# A minibinder against a fungal ceramidase C-terminal domain protein

The target is the neutral/alkaline non-lysosomal ceramidase C-terminal domain-containing protein of Tulasnella calospora MUT 4182.

Target sequence: MAPVADAINAAASNADLGRRGNDGIALTDFHVERNSPTHIKFKWSHHRRSPNRFTAWLRNVKTQEHYRARLTVWTSSGQSQVGLNSIDHKTGEYQLVLTKYNHYGDVYARSETFKIRNNDF

Starting binder sequence: QLSGKIVFEFYFKSTNIRYIILKKGDDYIYYEYVDGKLYDESPISKELAEKVILDIIEEYKKDNQ

Modelled complex:
Amino acid sequence: MAPVADAINAAASNADLGRRGNDGIALTDFHVERNSPTHIKFKWSHHRRSPNRFTAWLRNVKTQEHYRARLTVWTSSGQSQVGLNSIDHKTGEYQLVLTKYNHYGDVYARSETFKIRNNDF
Amino acid sequence: QLSGKIVFEFYFKSTNIRYIILKKGDDYIYYEYVDGKLYDESPISKELAEKVILDIIEEYKKDNQ
């Protein structure tokens, strides 16, 4: 794992940097839209050497279980969303995790945590 | 049941995944089949469809050294 000593960016380019060094996919917007059905909307930045696609997961932060919410997210889309089908009505505190295509261990970006409650299903 | 015209279809033999973009009038739909089974069906704009097609082509180039 390359160290993420990205102090180079010095918080200077953007105060809340969705960018995480040189992995090429950085969250720039994130929110949980609580309607019927509840879903997670997100946006990211990318550059020419970024991967063309990545996988979006929902990770339960207490249990560490991860669920594949969307296998293929095409990078040039710049924004996407995922529903809650992957977590099968399991309430809890979650994090959106963007990774190398179908490879949970290679993380590009993570969201803030958010709660999923019974009425989100 | 597909009832529009397929405007883009691409099959990745190495992973057995098929991507289809279908046009129904002014609407576009993205389909993703994994191992022959429908995995994703999402409405997309024309502009998004164009971007997705480019990404699929670039990924194919990497897969097809």

All structures and binding outcomes here are computed predictions, with no experimental measurements behind them.

## The binder's sheet beside target L71 and T72

The first variant changes V to K at position 34 and Y to T at position 39. In the starting binder, which serves as the working design, V34 on the third strand grazes target L71, while Y39 on the fourth rests against that leucine and hydrogen-bonds to its backbone. Applied together, the mutations are predicted to disfavor binding. No reliable bound structure emerges, but a new charge and a shorter side chain may both cover the leucine poorly.

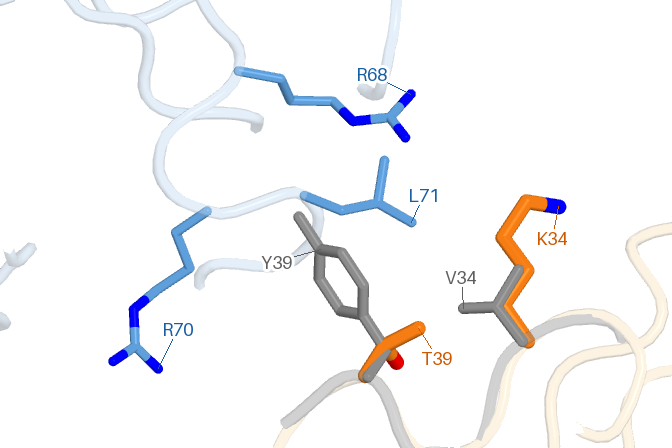
V34K and Y39T laid onto the earlier pose near target R68, R70 and L71, with old side chains gray, new ones orange and target residues blue. Only one of the repeated predictions is pictured each time, with dashes for its possible hydrogen bonds; a bond that most other predictions lack is treated as absent in the text.

Changing E to A at position 32, on the third strand, removes a hydrogen bond to target T72. This makes predicted binding about the same, and the working design keeps E32. The alanine only brushes target L71 and Y101, and the binder sits in a different pose, so the bond may be dispensable or the rearrangement may compensate for it.

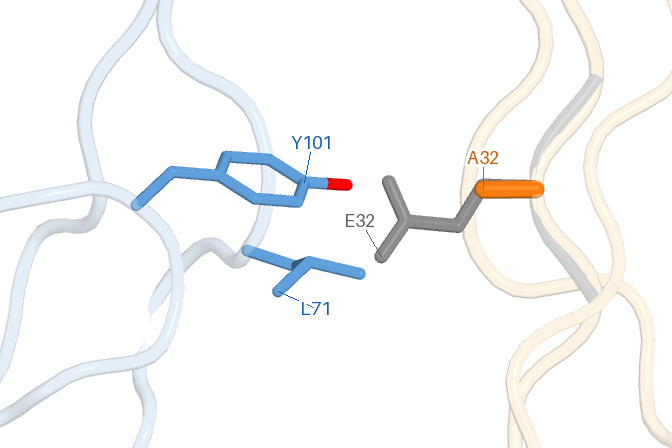
E32A near target L71 and Y101, with the old binder laid onto the new pose.

Changing E to D at position 32 keeps the acidic group that bonds to target T72 but shortens its reach. The takeaway is that predicted binding deteriorates. The binder cannot be placed with confidence. Since alanine is tolerated, a poorly positioned charge may cost more than a missing hydrogen bond.

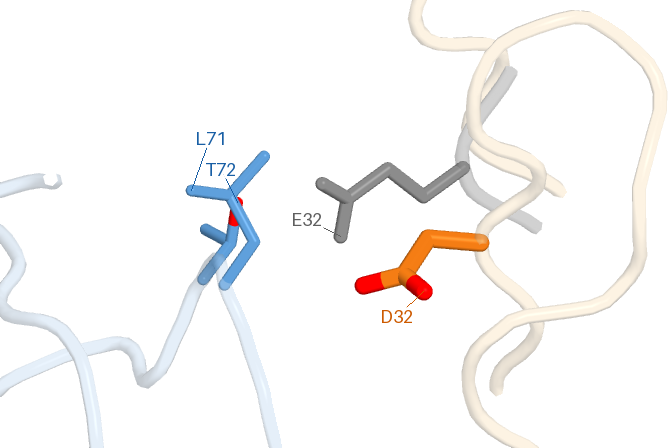
E32D beside target L71 and T72.

## The helix and the fourth strand

Two helix mutations come together, I to W at position 56 and K to S at position 62. Binder I56 lies against target W74, and K62 just reaches target N52. This variant is predicted to underperform the working design. Its pose is uncertain; crowding at target W74 is plausible, though the two mutations are not separated here.

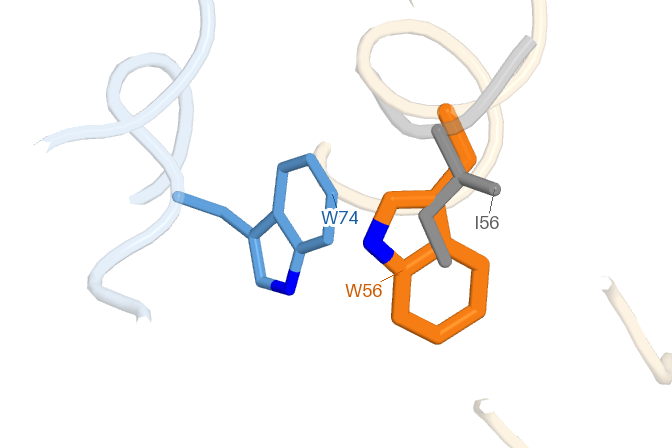
I56W laid onto the earlier pose beside target W74.

Next come Y to E at position 39 and E to L at position 58. The tyrosine contacts both the side chain and backbone of target L71, while the helix glutamate skims target N52. Carrying both mutations, the binder is greatly improved in predicted binding and becomes the working design.

Binder E39 still leans on target L71 and adds a salt bridge to target R68, whereas L58 remains marginal. Elsewhere, binder S42 gains a hydrogen bond to target R70, and binder Y19 loses its packing against target T72. The new charge pair is a likely contributor, although this variant alone cannot assign the credit.

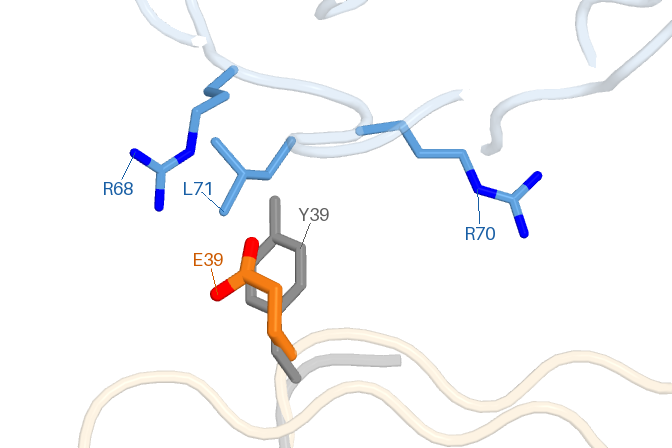
Y39E beside target R68, R70 and L71.

On the fourth strand, D to P at position 40 and S to M at position 42 replace a salt bridge and a hydrogen bond, respectively, to target R70. This sequence is predicted to bind far more loosely. No dependable pose results. Neither new side chain offers the same polar contact, and proline may also distort the strand.

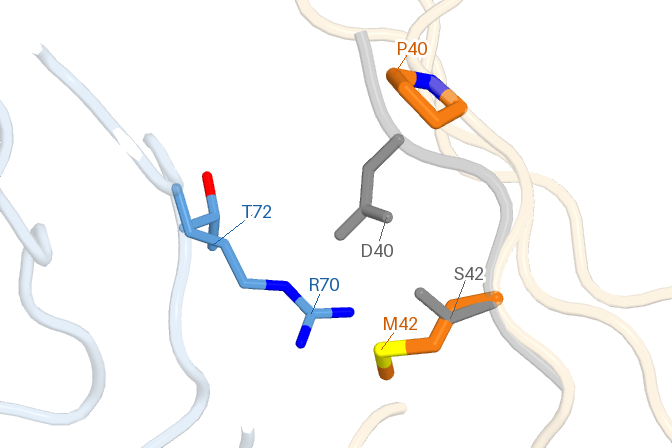
D40P and S42M laid onto the earlier pose near target R70 and T72.

## Around target R53 and R68

Another variant changes Y to W at position 19 and L to H at position 58. Binder Y19, on the second strand, hydrogen-bonds to target R53 and lies against target W74; L58 grazes target N52. Applied to the working design, the pair disfavors modelled binding.

Binder W19 keeps the W74 contact but lacks the bond to R53, and H58 stays peripheral. Binder E59 now meets target W74, while binder D55 loses its packing and backbone hydrogen bond with target S76. The missing tyrosine hydroxyl and a disturbed helix contact may both contribute.

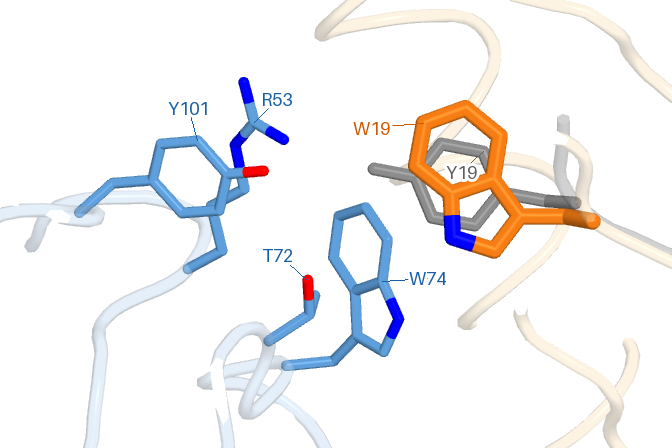
Y19W among target R53, T72, W74 and Y101.

Changing E to I at position 39 replaces the residue that pairs with target R68 and rests on target L71. This makes predicted binding weaker. Isoleucine preserves the leucine contact but cannot form the salt bridge, which suggests that the charge matters beyond packing alone.

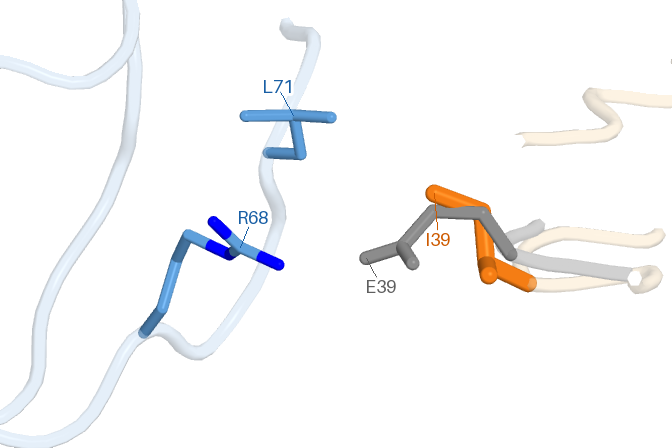
E39I beside target R68 and L71.

In the helix, E to S at position 59 shortens a residue that hydrogen-bonds to target N52 and lies along target R53 in a salt bridge. Here, predicted binding deteriorates sharply. Serine makes only glancing contact with target N52, R53 and W74. Binder D63 picks up a salt bridge to R53, but apparently cannot replace the glutamate's combination of charge, packing and hydrogen bonding.

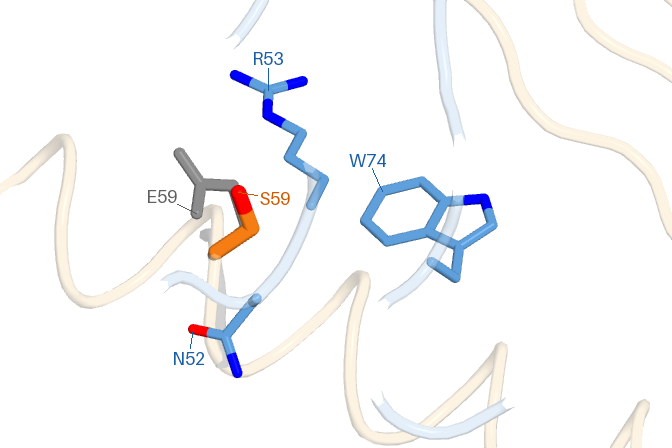
E59S near target N52, R53 and W74.

## Along target R70 and L71 and across to the helix

Changing V to L at position 34 lengthens a side chain that only just reaches target L71. This binder is predicted to outperform the working design, and takes its place. Binder L34 now packs against L71, and binder Y19 gains packing and a hydrogen bond with target T72. The extra carbon probably closes a small hydrophobic gap.

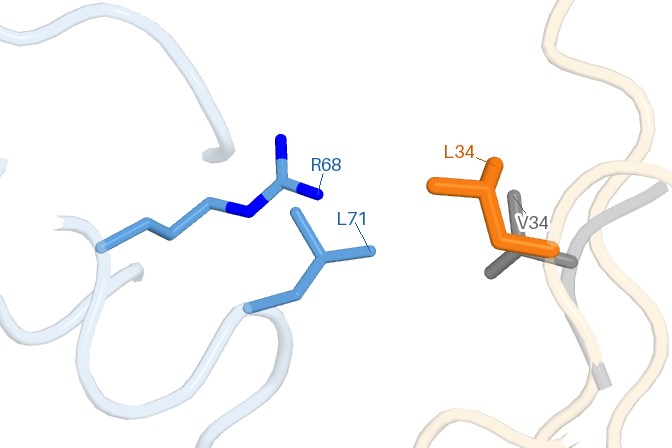
V34L beside target R68 and L71.

The next variant changes I to W at position 17 and L to N at position 48. Binder I17, on the second strand, lightly contacts target R53, L71, T72 and Y101, while L48 in the helix rests on target S77. Carrying both, the binder is severely impaired in predicted binding. With no trustworthy pose, the cause is open: tryptophan may be too bulky, or asparagine may sacrifice packing and helix stability.

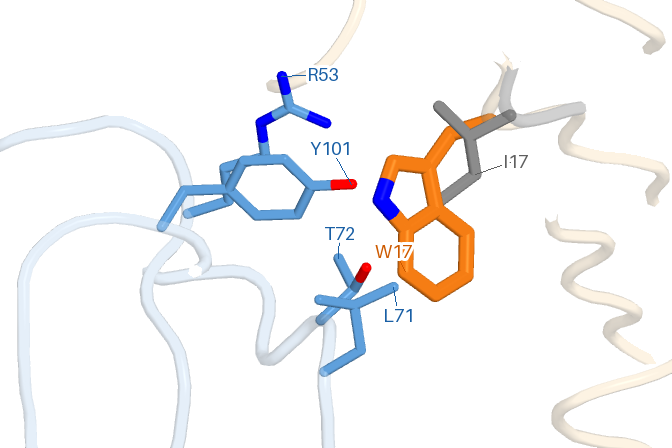
I17W laid onto the earlier pose among target R53, L71, T72 and Y101.

Changing E to N at position 32 and D to F at position 40 replaces the acids that hydrogen-bond to target T72 and pair with target R70. The resulting sequence is expected to bind more loosely.

Binder F40 lies against R70, but N32 finds no lasting contact. The pose shifts, breaking the hydrogen bond from binder Y19 to target R53, the salt bridge from binder E39 to target R68, and the bond from binder D55 to the backbone of target T75. These scattered losses probably explain the decline, though either mutation could trigger them.

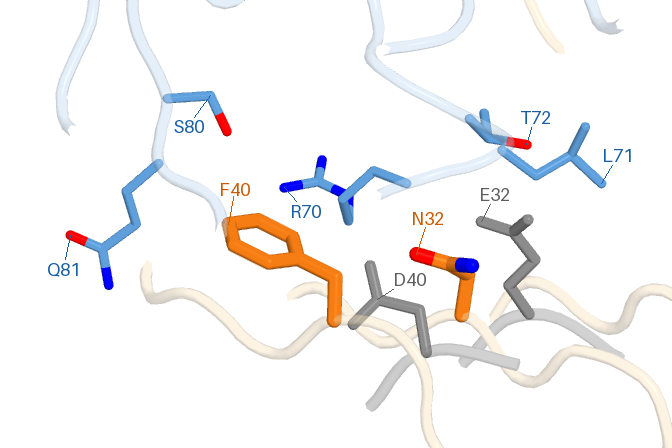
D40F and E32N with target R70, L71, T72, S80 and Q81.

The mutations E to A at position 39 and E to M at position 59 remove the glutamate engaging target R68 and L71 and the one engaging target N52 and R53. Together they strongly disfavor predicted binding. No convincing pose is found. Neither replacement can form a salt bridge, and the result agrees with the cost of removing each acid separately.

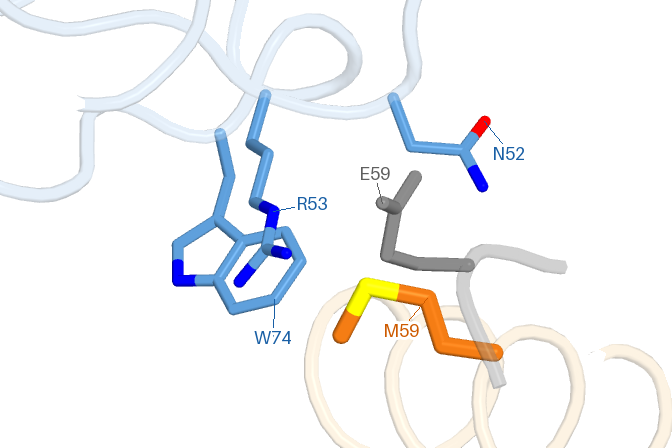
E59M near target N52, R53 and W74.

Another variant combines L to A at position 22 with D to W at position 40. Binder L22, on the second strand, has no persistent target contact, while D40 forms a salt bridge with target R70. The pair makes predicted binding stronger, and both mutations enter the working design.

Binder A22 likewise makes no regular contact, and W40 lies against R70. A broad aromatic ring can suit arginine through stacking and cation–π attraction, which may outweigh the lost salt bridge. An indirect effect of A22 remains possible.

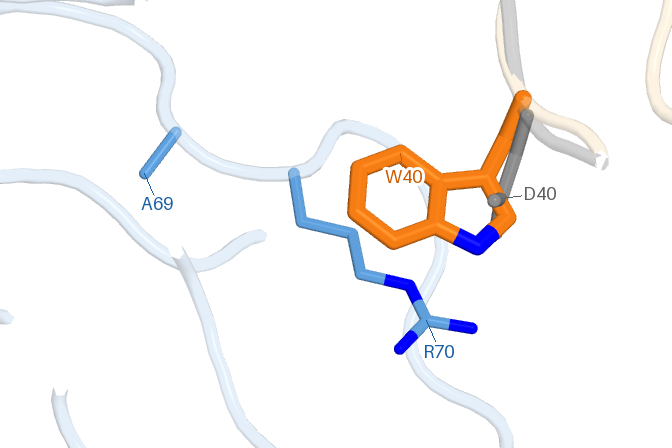
D40W beside target A69 and R70.

## Around target W74 and the adjoining sheet contacts

The mutation I to W at position 56 now appears alone, replacing the isoleucine that rests on target W74. The takeaway is that computed binding deteriorates. The new tryptophan still packs there, so the contacts do not explain the loss; the smaller side chain may simply fit better.

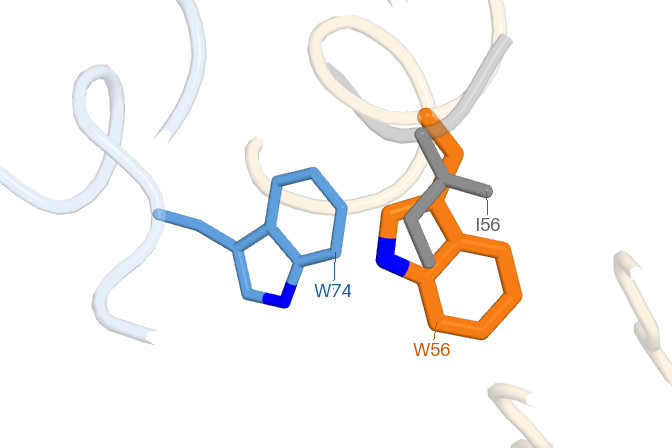
I56W beside target W74.

Pairing E to W at position 39 with I to W at position 56 alters the contacts with target R68 and L71 as well as target W74. This binder is predicted to underperform the working design by a wide margin. Its placement is unresolved, but swapping the acid for a bulky ring plausibly compounds the cost at position 56.

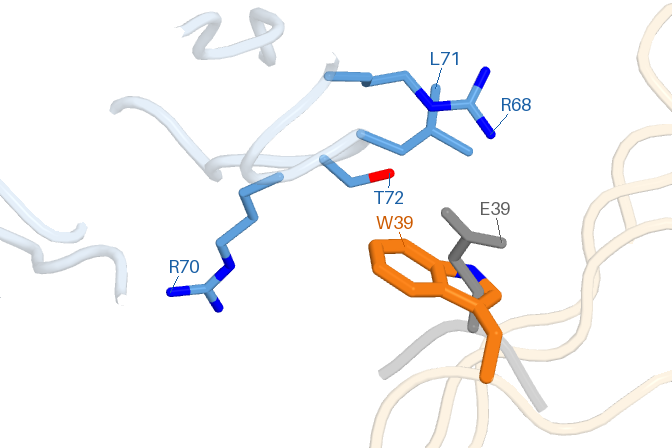
E39W laid onto the earlier pose near target R68, R70, L71 and T72.

Next are I to L at position 17 and W to D at position 40. The isoleucine brushes target R53, L71, T72 and Y101, and the tryptophan covers target R70. Carrying these mutations, the binder is greatly impaired in modelled binding. Binder L17 packs against target Y101, and D40 regains its salt bridge. Because A22 is still present, the result fits a preference for tryptophan at position 40, although L17 may share the cost.

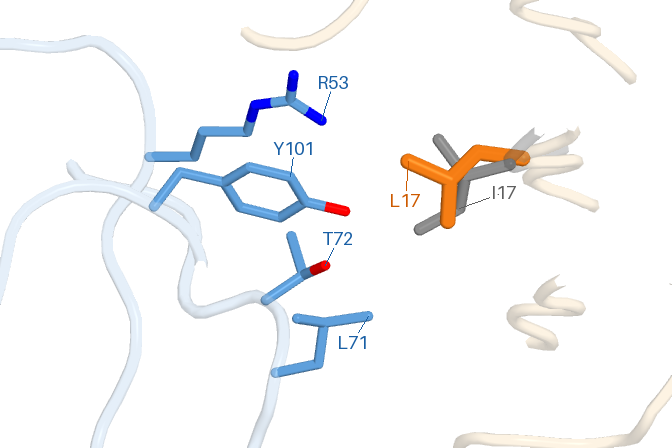
I17L among target R53, L71, T72 and Y101.

Another variant changes Y to P at position 19 and K to F at position 51. Binder Y19 hydrogen-bonds to target R53 and T72 and nestles against T72 and W74, while K51 in the helix lies on target S76. This sequence is predicted to bind much more loosely. No reliable complex emerges. Proline removes both ring and hydroxyl and may disrupt the strand, but the part played by F51 is unknown.

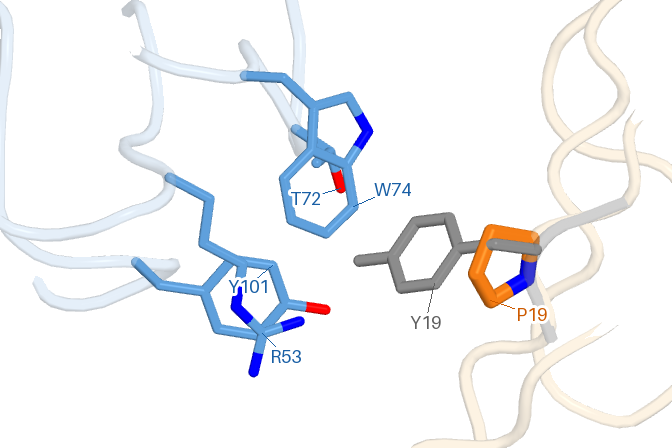
Y19P laid onto the earlier pose among target R53, T72, W74 and Y101.

On the third strand, Y to F at position 30 removes the hydroxyl from a residue that both packs against and hydrogen-bonds to target W74. Applied to the working design, it strongly disfavors predicted binding. The pose becomes uncertain even though the ring remains, suggesting that the hydrogen bond helps anchor the binder.

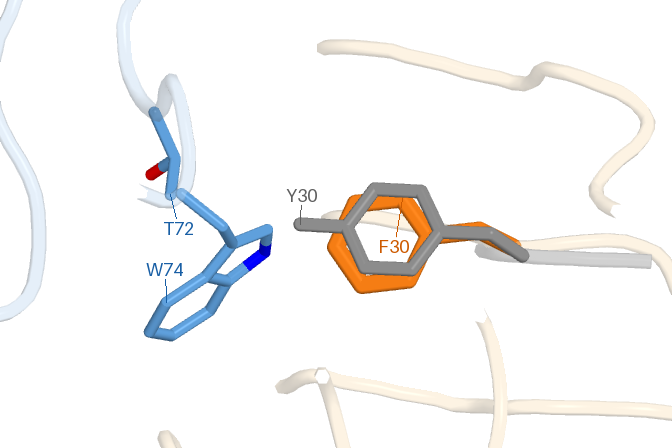
Y30F beside target T72 and W74.

## The interface as a whole

The best design carries L to A at position 22, V to L at position 34, Y to E at position 39, D to W at position 40 and E to L at position 58. It is predicted to bind far better than the start, with a confidently modelled interface.

Final binder sequence: QLSGKIVFEFYFKSTNIRYIIAKKGDDYIYYEYLDGKLEWESPISKELAEKVILDIILEYKKDNQ

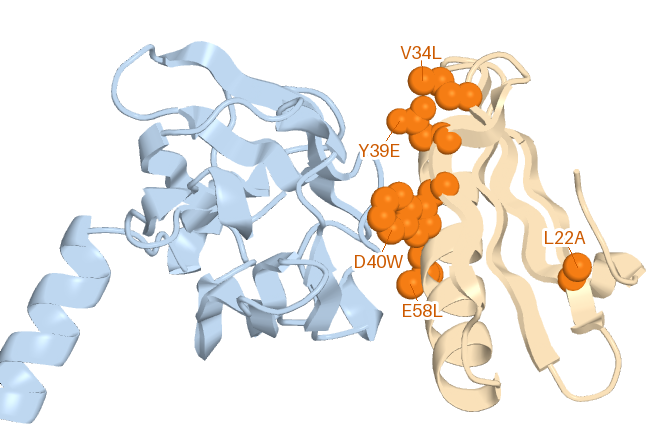
The final complex, with the target pale blue, the binder pale orange and side chains that differ from the start as orange spheres.

The predictions favor a binder that surrounds target W74 with Y19, Y30, V52 and I56. Tyrosine supplies both a ring and a hydrogen bond, with the clearest evidence at position 30, and isoleucine suits position 56 better than tryptophan. Binder L48, K51 and D55 contact the target's T75 to S77 stretch, though none is tested alone.

Around the target's arginines, the favored chemistry varies. Glutamates at binder positions 39 and 59 pair with target R68 and R53, whereas target R70 appears to prefer tryptophan at position 40, on evidence from paired mutations. Leucine at position 34 reaches target L71 better than valine, and position 32 accepts glutamate or alanine more readily than aspartate.

The predictions argue against removing the hydroxyl of binder Y30 or the acids at positions 39 and 59. Less directly, they also discourage proline in the contacting strands and tryptophan at positions 17, 19 and 39.